The target was a DUF336-domain-containing protein from Trichosporonaceae, possibly a single domain of it, with the sequence: MAAASAEIASLVAKQEAQLRFVKFDADVAWRVGTSVRDTFLAARETGVHPSNAGIVVHIETFTGHTLFSCAVGSAPAVGPDNWLWVRGKLNVVKRFNVSSLRKGREIAAKGQTPEEKGLHFPEYACHGGAFPIWIAGCDAAPVGAIVVSGLPQLDDHQLIVDSLAQAQDLFTSA

The starting design was a 68-residue minibinder: MSPETRQALIDDYDDIRRQHRASGRYRPEDQHIALFLTRLLINAALFEPIDPDDVREALAALREELGV

Predicted complex (target, then binder):
């Protein structure tokens, strides 16, 4: 279990190292946020997620600037509690500069829980669904996070990565 | 691996997920490590050469673990 969690963290770290944006502005955030929403809708349509599933998508800089925010689906699949999860996952990325899935797997690899490390919900949510916005060449810290809440944590995380993978031009120099 | 091959592997993974949900043994709070590893291996193929047979082996092991 600990070794498997370490392997997961290592694979996710590679995703974070490879998915570094050439630039990130409001137009990029709109493109990414709408891609996440549309990727989710397509997956739900084909039965990958239940027909009554929903998500929230949120993109925010660590200076507090919301660049994209939406809710997809009907109550009770999405509601105010999702925004507690969004904030908790975002705070993990802001504090530790890694995805919220990676942080959770790193803690599990040591045989520990987030609570044992003082990382309590709703302030922190060490669960998949928040991904750091790294700018290529700016290695000190990510500038913000792309956040999804509403699905099981692996699915929240994968939705972001799959959406970014569809837009390879955002990660390569022209 | 080709985008078509990768998509076929994703489809197989998703089918395993649907069957596991239908089995009555699925609980959303359960975190099967094999599910995480298998899906992340499929993602790794976006960024590095991954032998599709390694993914097929992981999918077969996942089916056995989940009883589907």
């Amino acid at each position: 279990m600990a070794a498997a969690s370490a392997e997961i963290a290592s694979l996710v770290a590679k995703q974070e190292a490879q998915l570094r944006f050439v630039k990130f502005d409001a137009d990029v955030a709109w493109r990414v946020g709408t891609s996440v929403r549309d990727t989710f809708l397509a997956a739900r349509e084909t039965g990958v997620h239940p027909s009554n599933a929903g998500i929230v998508v949120h993109i925010e800089t660590f200076t507090g600037h919301t660049l994209f925010s939406c809710a997809v689906g009907s109550a009770p699949a999405v509601g105010p509690d999702n925004w507690l999860w969004v904030r908790g996952k975002l705070n993990v990325v802001k504090r530790f500069n890694v995805s919220s899935l990676r942080k959770g797997r790193e803690i599990a690899a040591k045989g520990q829980t987030p609570e044992e490390k003082g990382l309590h919900f709703p302030e922190y949510a060490c669960h998949g669904g928040a991904f750091p916005i790294w700018i290529a060449g700016c290695d000190a810290a990510p500038v913000g996070a792309i956040v999804v809440s509403g699905l099981p944590q692996l699915d929240d995380h994968q939705l972001i990565v799959d959406s970014l993978a569809q837009a390879q031009d955002l990660f390569t120099s022209a | 691996m080709s985008p078509e091959t990768r998509q076929a592997l994703i489809d197989d993974y998703d089918d395993i997920r649907r069957q596991h949900r239908a089995s009555g043994r699925y609980r959303p709070e359960d975190q099967h490590i094999a599910l995480f590893l298998t899906r992340l291996l499929i993602n790794a193929a976006l960024f590095e050469p991954i032998d599709p047979d390694d993914v097929r082996e992981a999918l077969a092991a996942l089916r056995e673990e989940l009883g589907v």

In the starting model, the binder's second helix lay against two helical stretches of the target, one bearing Ile8, Leu11 and Val12, the other Leu154, Gln158 and Asp162. Its first helix reached the target's Asp155 and the loop at Gly47 and Val48. All structures and binding changes described here were computed, not measured. Each trial modified the parent sequence, the best binder design up to that point.

Trial 1 changed tyrosine 13 to valine and aspartate 14 to leucine, giving a large predicted loss. In the first helix, Tyr13 had grazed the target's Leu154, and Asp14 had rested against its Val48. The variant could not be placed with confidence, and such modest contacts did not explain why.

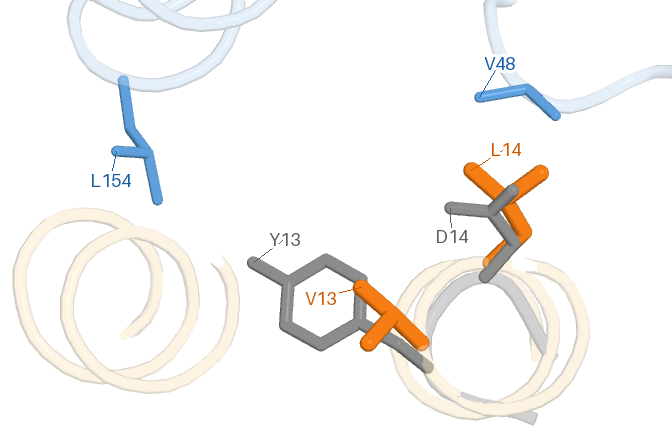
Leu14 and Val13 overlaid on the parent's pose near target Val48 and Leu154, with old side chains gray, new ones orange and target residues blue. Only one of the repeated predictions is pictured each time, with dashes for its possible hydrogen bonds; the description keeps to bonds found in a majority of the models.

Trial 2, leucine 37 to arginine with arginine 39 to tyrosine, was strongly disfavored by the calculation. In the second helix, Leu37 had contacted the target's Glu7 and Ile8, while Arg39 had lain against its Gln158 and formed a salt bridge with Asp162. No reliable pose emerged. Charging a hydrophobic contact and neutralizing an ion pair could each have contributed.

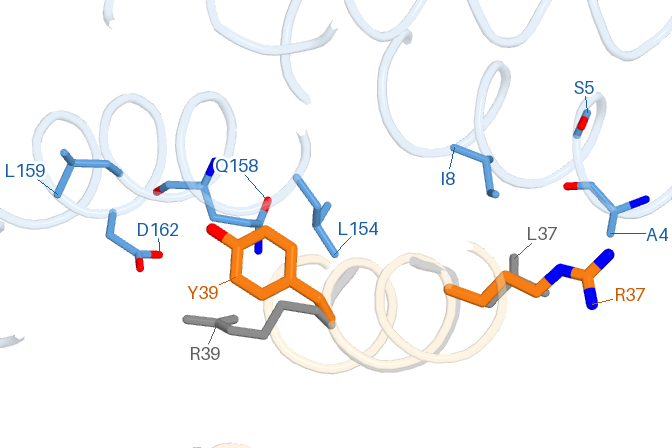
Tyr39 and Arg37 overlaid on the parent's pose, with target Ile8, Gln158 and Asp162.

In trial 3, glutamine 31 to tyrosine and glutamate 48 to aspartate were predicted to be severely damaging. Gln31, in the second helix, had only brushed the target's Arg105 and Gln153, as the loop residue Glu48 had its Lys14. These marginal contacts left the variant's uncertain placement unexplained.

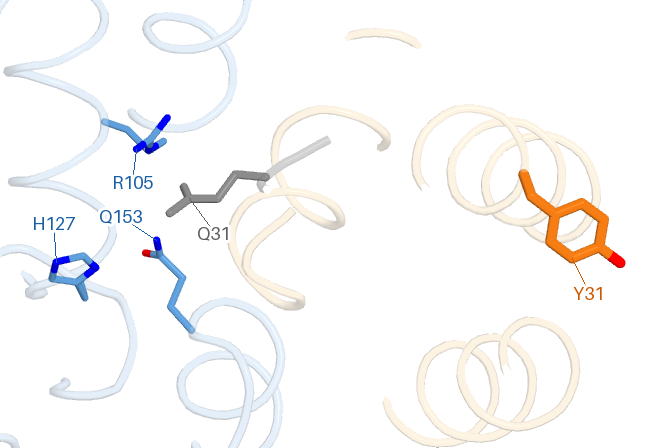
Tyr31 overlaid on the parent's pose near target Arg105, His127 and Gln153.

A large predicted loss followed arginine 6 to tryptophan and arginine 39 to histidine in trial 4. Trp6 gave the first helix a new contact with the target's Gln166. His39 still reached the target's Gln158 and Asp162, but a hydrogen bond replaced the salt bridge. Histidine is shorter than arginine and mostly neutral, so it probably complemented the carboxylate less well.

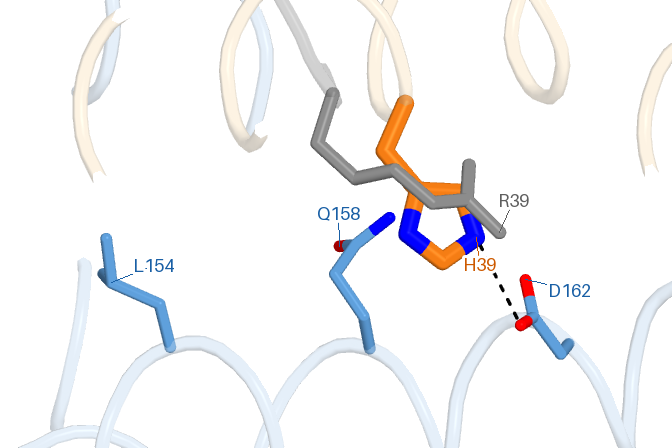
His39 in place of arginine, with target Leu154, Gln158 and Asp162.

Trial 5 changed leucine 40 to tyrosine and leucine 41 to arginine, for a predicted gain. In the second helix, Leu40 had contacted the target's Ile8, Leu11 and Val12, whereas Tyr40 lay against Leu11 and Gln15. A ring with a polar tip may have suited this partly polar surface. Position 41 made no persistent target contact as either residue, although an indirect effect remained possible. Both substitutions were carried forward.

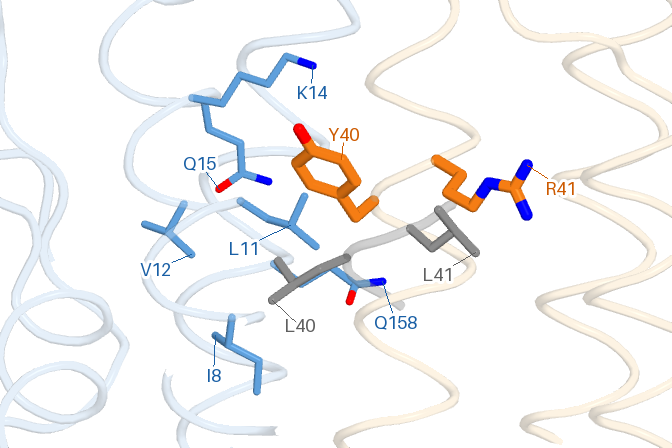
Tyr40 and Arg41 in place of leucines, with target Ile8, Leu11, Val12 and Gln15.

The calculation strongly disfavored trial 6, arginine 17 to lysine with arginine 39 to glutamine. In the first helix, Lys17 preserved the contact with the target's Val48 and the salt bridge to its Asp155. Gln39 offered the target's Asp162 only a hydrogen bond, and the binder's Glu48 lost a salt bridge to target Lys14 present in this parent. The missing ion pairs were a plausible cause, though lysine could not be cleared.

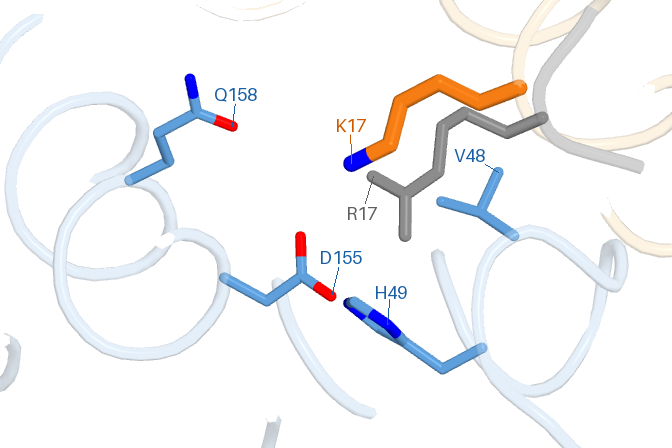
Lys17 in place of arginine, with target Val48, His49 and Asp155.

Asparagine 43 to glutamate and glutamate 48 to serine, in trial 7, were predicted to be highly damaging. Asn43, in the second helix, had been hydrogen-bonded to the target's Asp162 in this parent. The variant had no dependable pose, but glutamate would be expected to repel that aspartate, and serine could not maintain the ion pair with target Lys14.

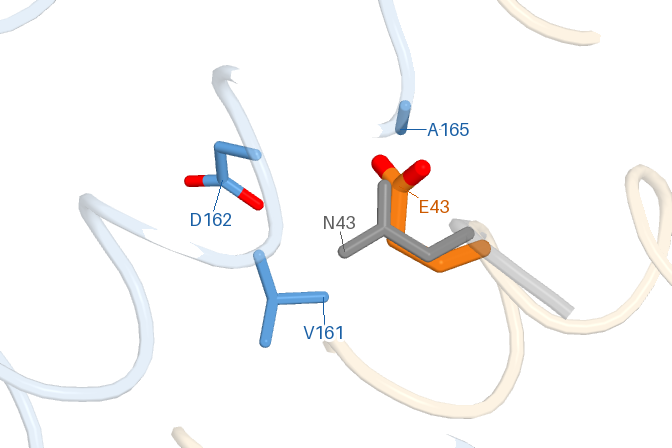
Glu43 in place of asparagine, with target Val161, Asp162 and Ala165.

Trial 8 combined arginine 18 to glutamine with phenylalanine 47 to serine and produced a large predicted loss. Arg18, in the first helix, had rested on the target's Thr46 and Gly47; Phe47, in the second, had covered its Gln18, Leu19 and Gln168. The resulting arrangement was uncertain, but the smaller side chains presumably sacrificed packing at both places.

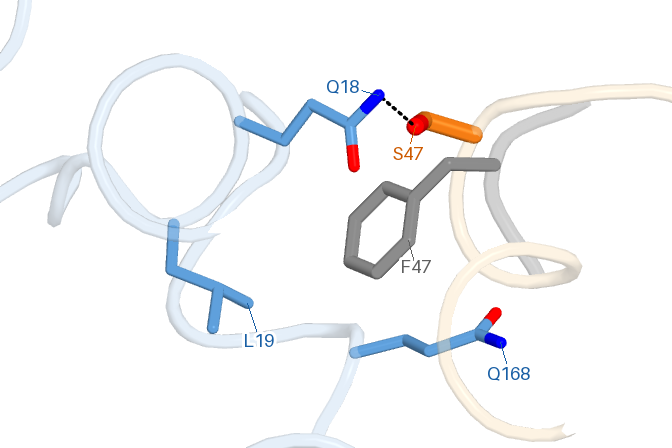
Ser47 in place of phenylalanine, with target Gln18, Leu19 and Gln168.

In trial 9, tyrosine 13 to phenylalanine and arginine 17 to histidine were heavily disfavored by the calculation. Without the hydroxyl, position 13 lost the hydrogen bond it now made to the target's Gln158 and had no lasting contact. His17 still touched the target's Val48 but formed no salt bridge with Asp155. Packing alone seemed insufficient to replace these polar interactions.

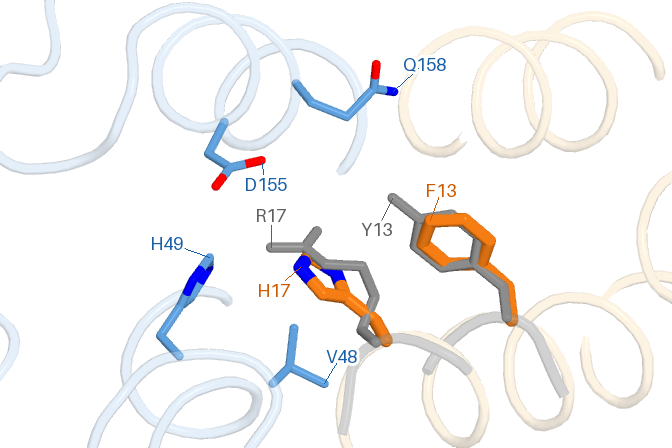
His17 and Phe13 with target Val48, Asp155 and Gln158.

Trial 10, arginine 17 to glutamate with arginine 21 to asparagine, brought a steep predicted loss. Glu17 stayed against the target's Val48 but put a negative charge beside Asp155. Asn21, also in the first helix, kept arginine's hydrogen bond to the target's Val48 backbone while giving up contact with His49 and Pro50. Charge repulsion was the likelier explanation.

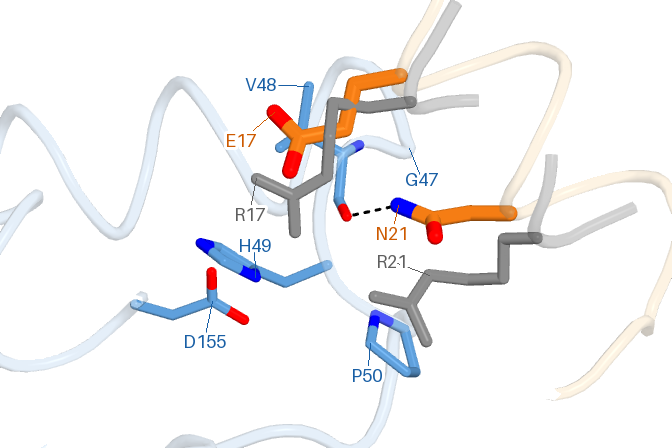
Asn21 and Glu17 with target residues Gly47 to Pro50 and Asp155.

Leucine 35 to valine and glutamate 48 to tyrosine were predicted to be very damaging in trial 11, and the variant's position on the target was unresolved. Leu35 had made no regular target contact, although valine might have destabilized the second helix. Tyr48 lacked the charge needed to pair with the target's Lys14.

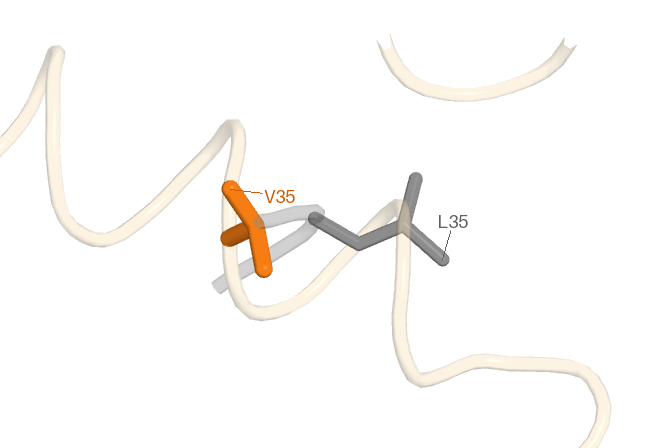
Val35 overlaid on the parent's pose, with no target residue close enough to be drawn.

Trial 12 changed tyrosine 40 to histidine and glutamate 64 to arginine, which was predicted to be advantageous. His40 retained tyrosine's contact with the target's Leu11, added packing against Gln158 and Val161, and formed a hydrogen bond to Gln15. Position 64, in the third helix, had no sustained target contact before or after. The new contacts offered an explanation, but did not establish histidine as the cause. Both substitutions entered the parent sequence.

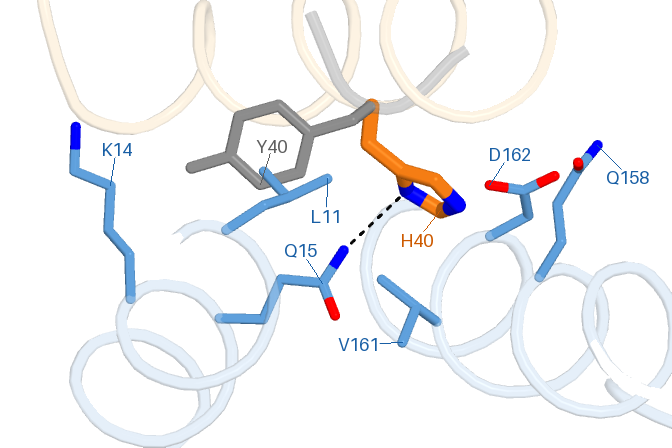
His40 in place of tyrosine, with target Leu11, Gln15, Gln158 and Val161.

Glutamate 29 to aspartate and arginine 39 to histidine gave a large predicted loss in trial 13. Position 29, in the second helix, engaged the target in neither form. His39 again reduced the salt bridge with target Asp162 to a hydrogen bond. As in trial 4, the binder's Arg21 also lost its hydrogen bond to the target's Gly47 backbone. Recurrence with a different accompanying substitution strengthened the case for arginine at position 39.

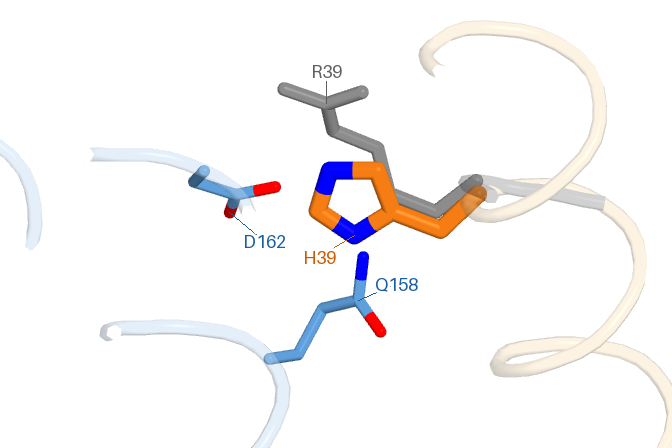
His39 in place of arginine, with target Gln158 and Asp162.

Trial 14 paired arginine 17 to methionine with phenylalanine 36 to arginine and was strongly disfavored by the calculation. Met17 lost the target's Val48 and Asp155. In the second helix, Phe36 had nestled among target Leu11, Leu101, Leu154, His157 and Gln158; Arg36 retained only Leu154. The binder's Arg36 and Arg21 both formed salt bridges with Asp155, but these apparently could not compensate for the lost packing and the original ion pair.

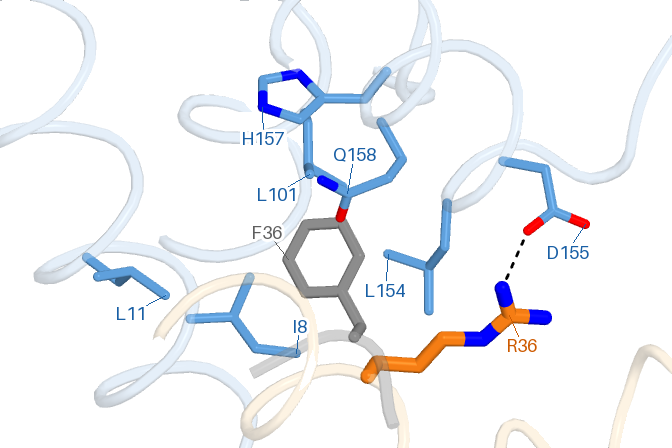
Arg36 in place of phenylalanine, with target Leu11, Leu101, Leu154, Asp155 and His157.

A predicted gain came from arginine 21 to asparagine and histidine 40 to tyrosine in trial 15, and both were retained. Arg21 had been hydrogen-bonded to the target's Gly47 backbone and had touched His49 and Pro50; the compact amide of Asn21 bonded to the backbone of both Gly47 and Val48. Tyr40 gave up histidine's contacts with target Gln158 and Val161, packed against Leu11 and Gln15, and formed a hydrogen bond to the Leu11 backbone. This design differed from that of trial 5 only by Asn21 and Arg64, so histidine was unnecessary for the predicted advance. The result also pointed to Glu17 as the liability in trial 10.

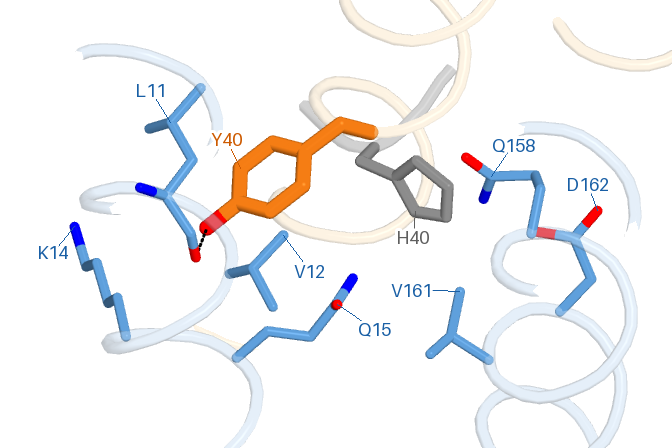
Tyr40 in place of histidine, with target Leu11, Gln15, Gln158 and Val161.

Trial 16, aspartate 14 to methionine with asparagine 43 to glutamine, was predicted to be severely damaging. Met14 kept the contact with the target's Val48. The longer Gln43 traded the hydrogen bond to target Asp162 for one to Gln15 and contact with Val161. The binder's Asn21 also lost its bond to the Val48 backbone, suggesting a disturbance extending across the interface.

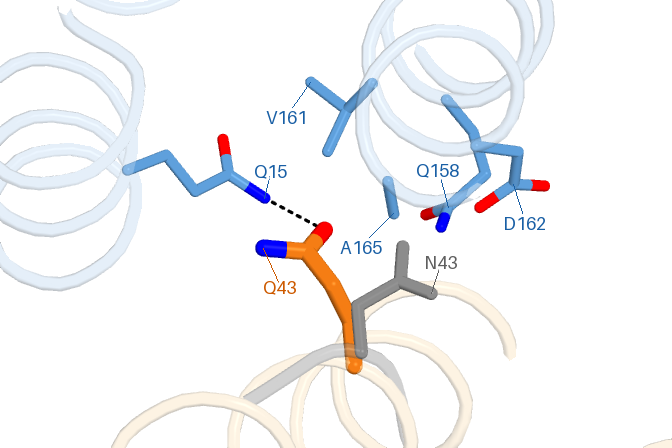
Gln43 in place of asparagine, with target Gln15, Val161 and Asp162.

The best design overall was that of trial 15, which carried Asn21, Tyr40, Arg41 and Arg64. It had a confidently modelled interface and a large predicted gain over the start, with the sequence: MSPETRQALIDDYDDIRRQHNASGRYRPEDQHIALFLTRYRINAALFEPIDPDDVREALAALRRELGV

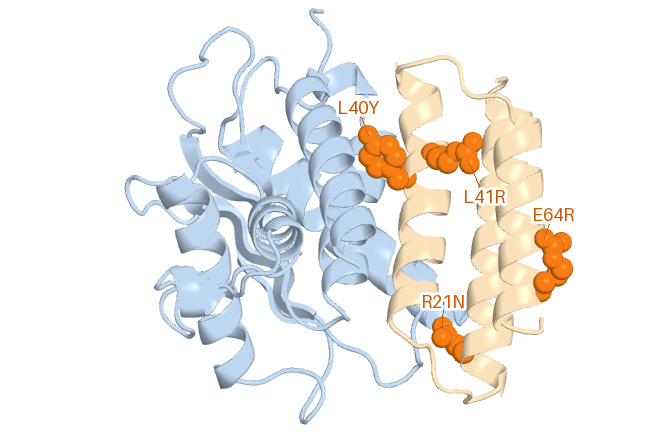
The final complex, with the target pale blue, the binder pale orange and side chains differing from the start as orange spheres.

Because substitutions were paired, preferences at individual positions remained inferences. The predictions favored a binder with hydrophobic packing from Ile33 on target Ile8, Phe36 on Leu101, Leu154 and His157, and Phe47 on Gln18 and Leu19, together with a polar aromatic ring at position 40 against Leu11 and Gln15. They favored complementary charges, with binder Arg17 and Arg39 facing target Asp155 and Asp162, and binder Glu48 facing Lys14. Short amides suited binder positions 21 and 43, bonding to the target's loop backbone and Asp162 respectively, while binder Asp14 and Arg18 rested on that loop and its neighbor Thr46. The changes to avoid, by these calculations, were replacing Arg17, Arg39 or Glu48, placing acids beside the target's aspartates, lengthening Asn43, and exchanging either phenylalanine for a small or charged residue.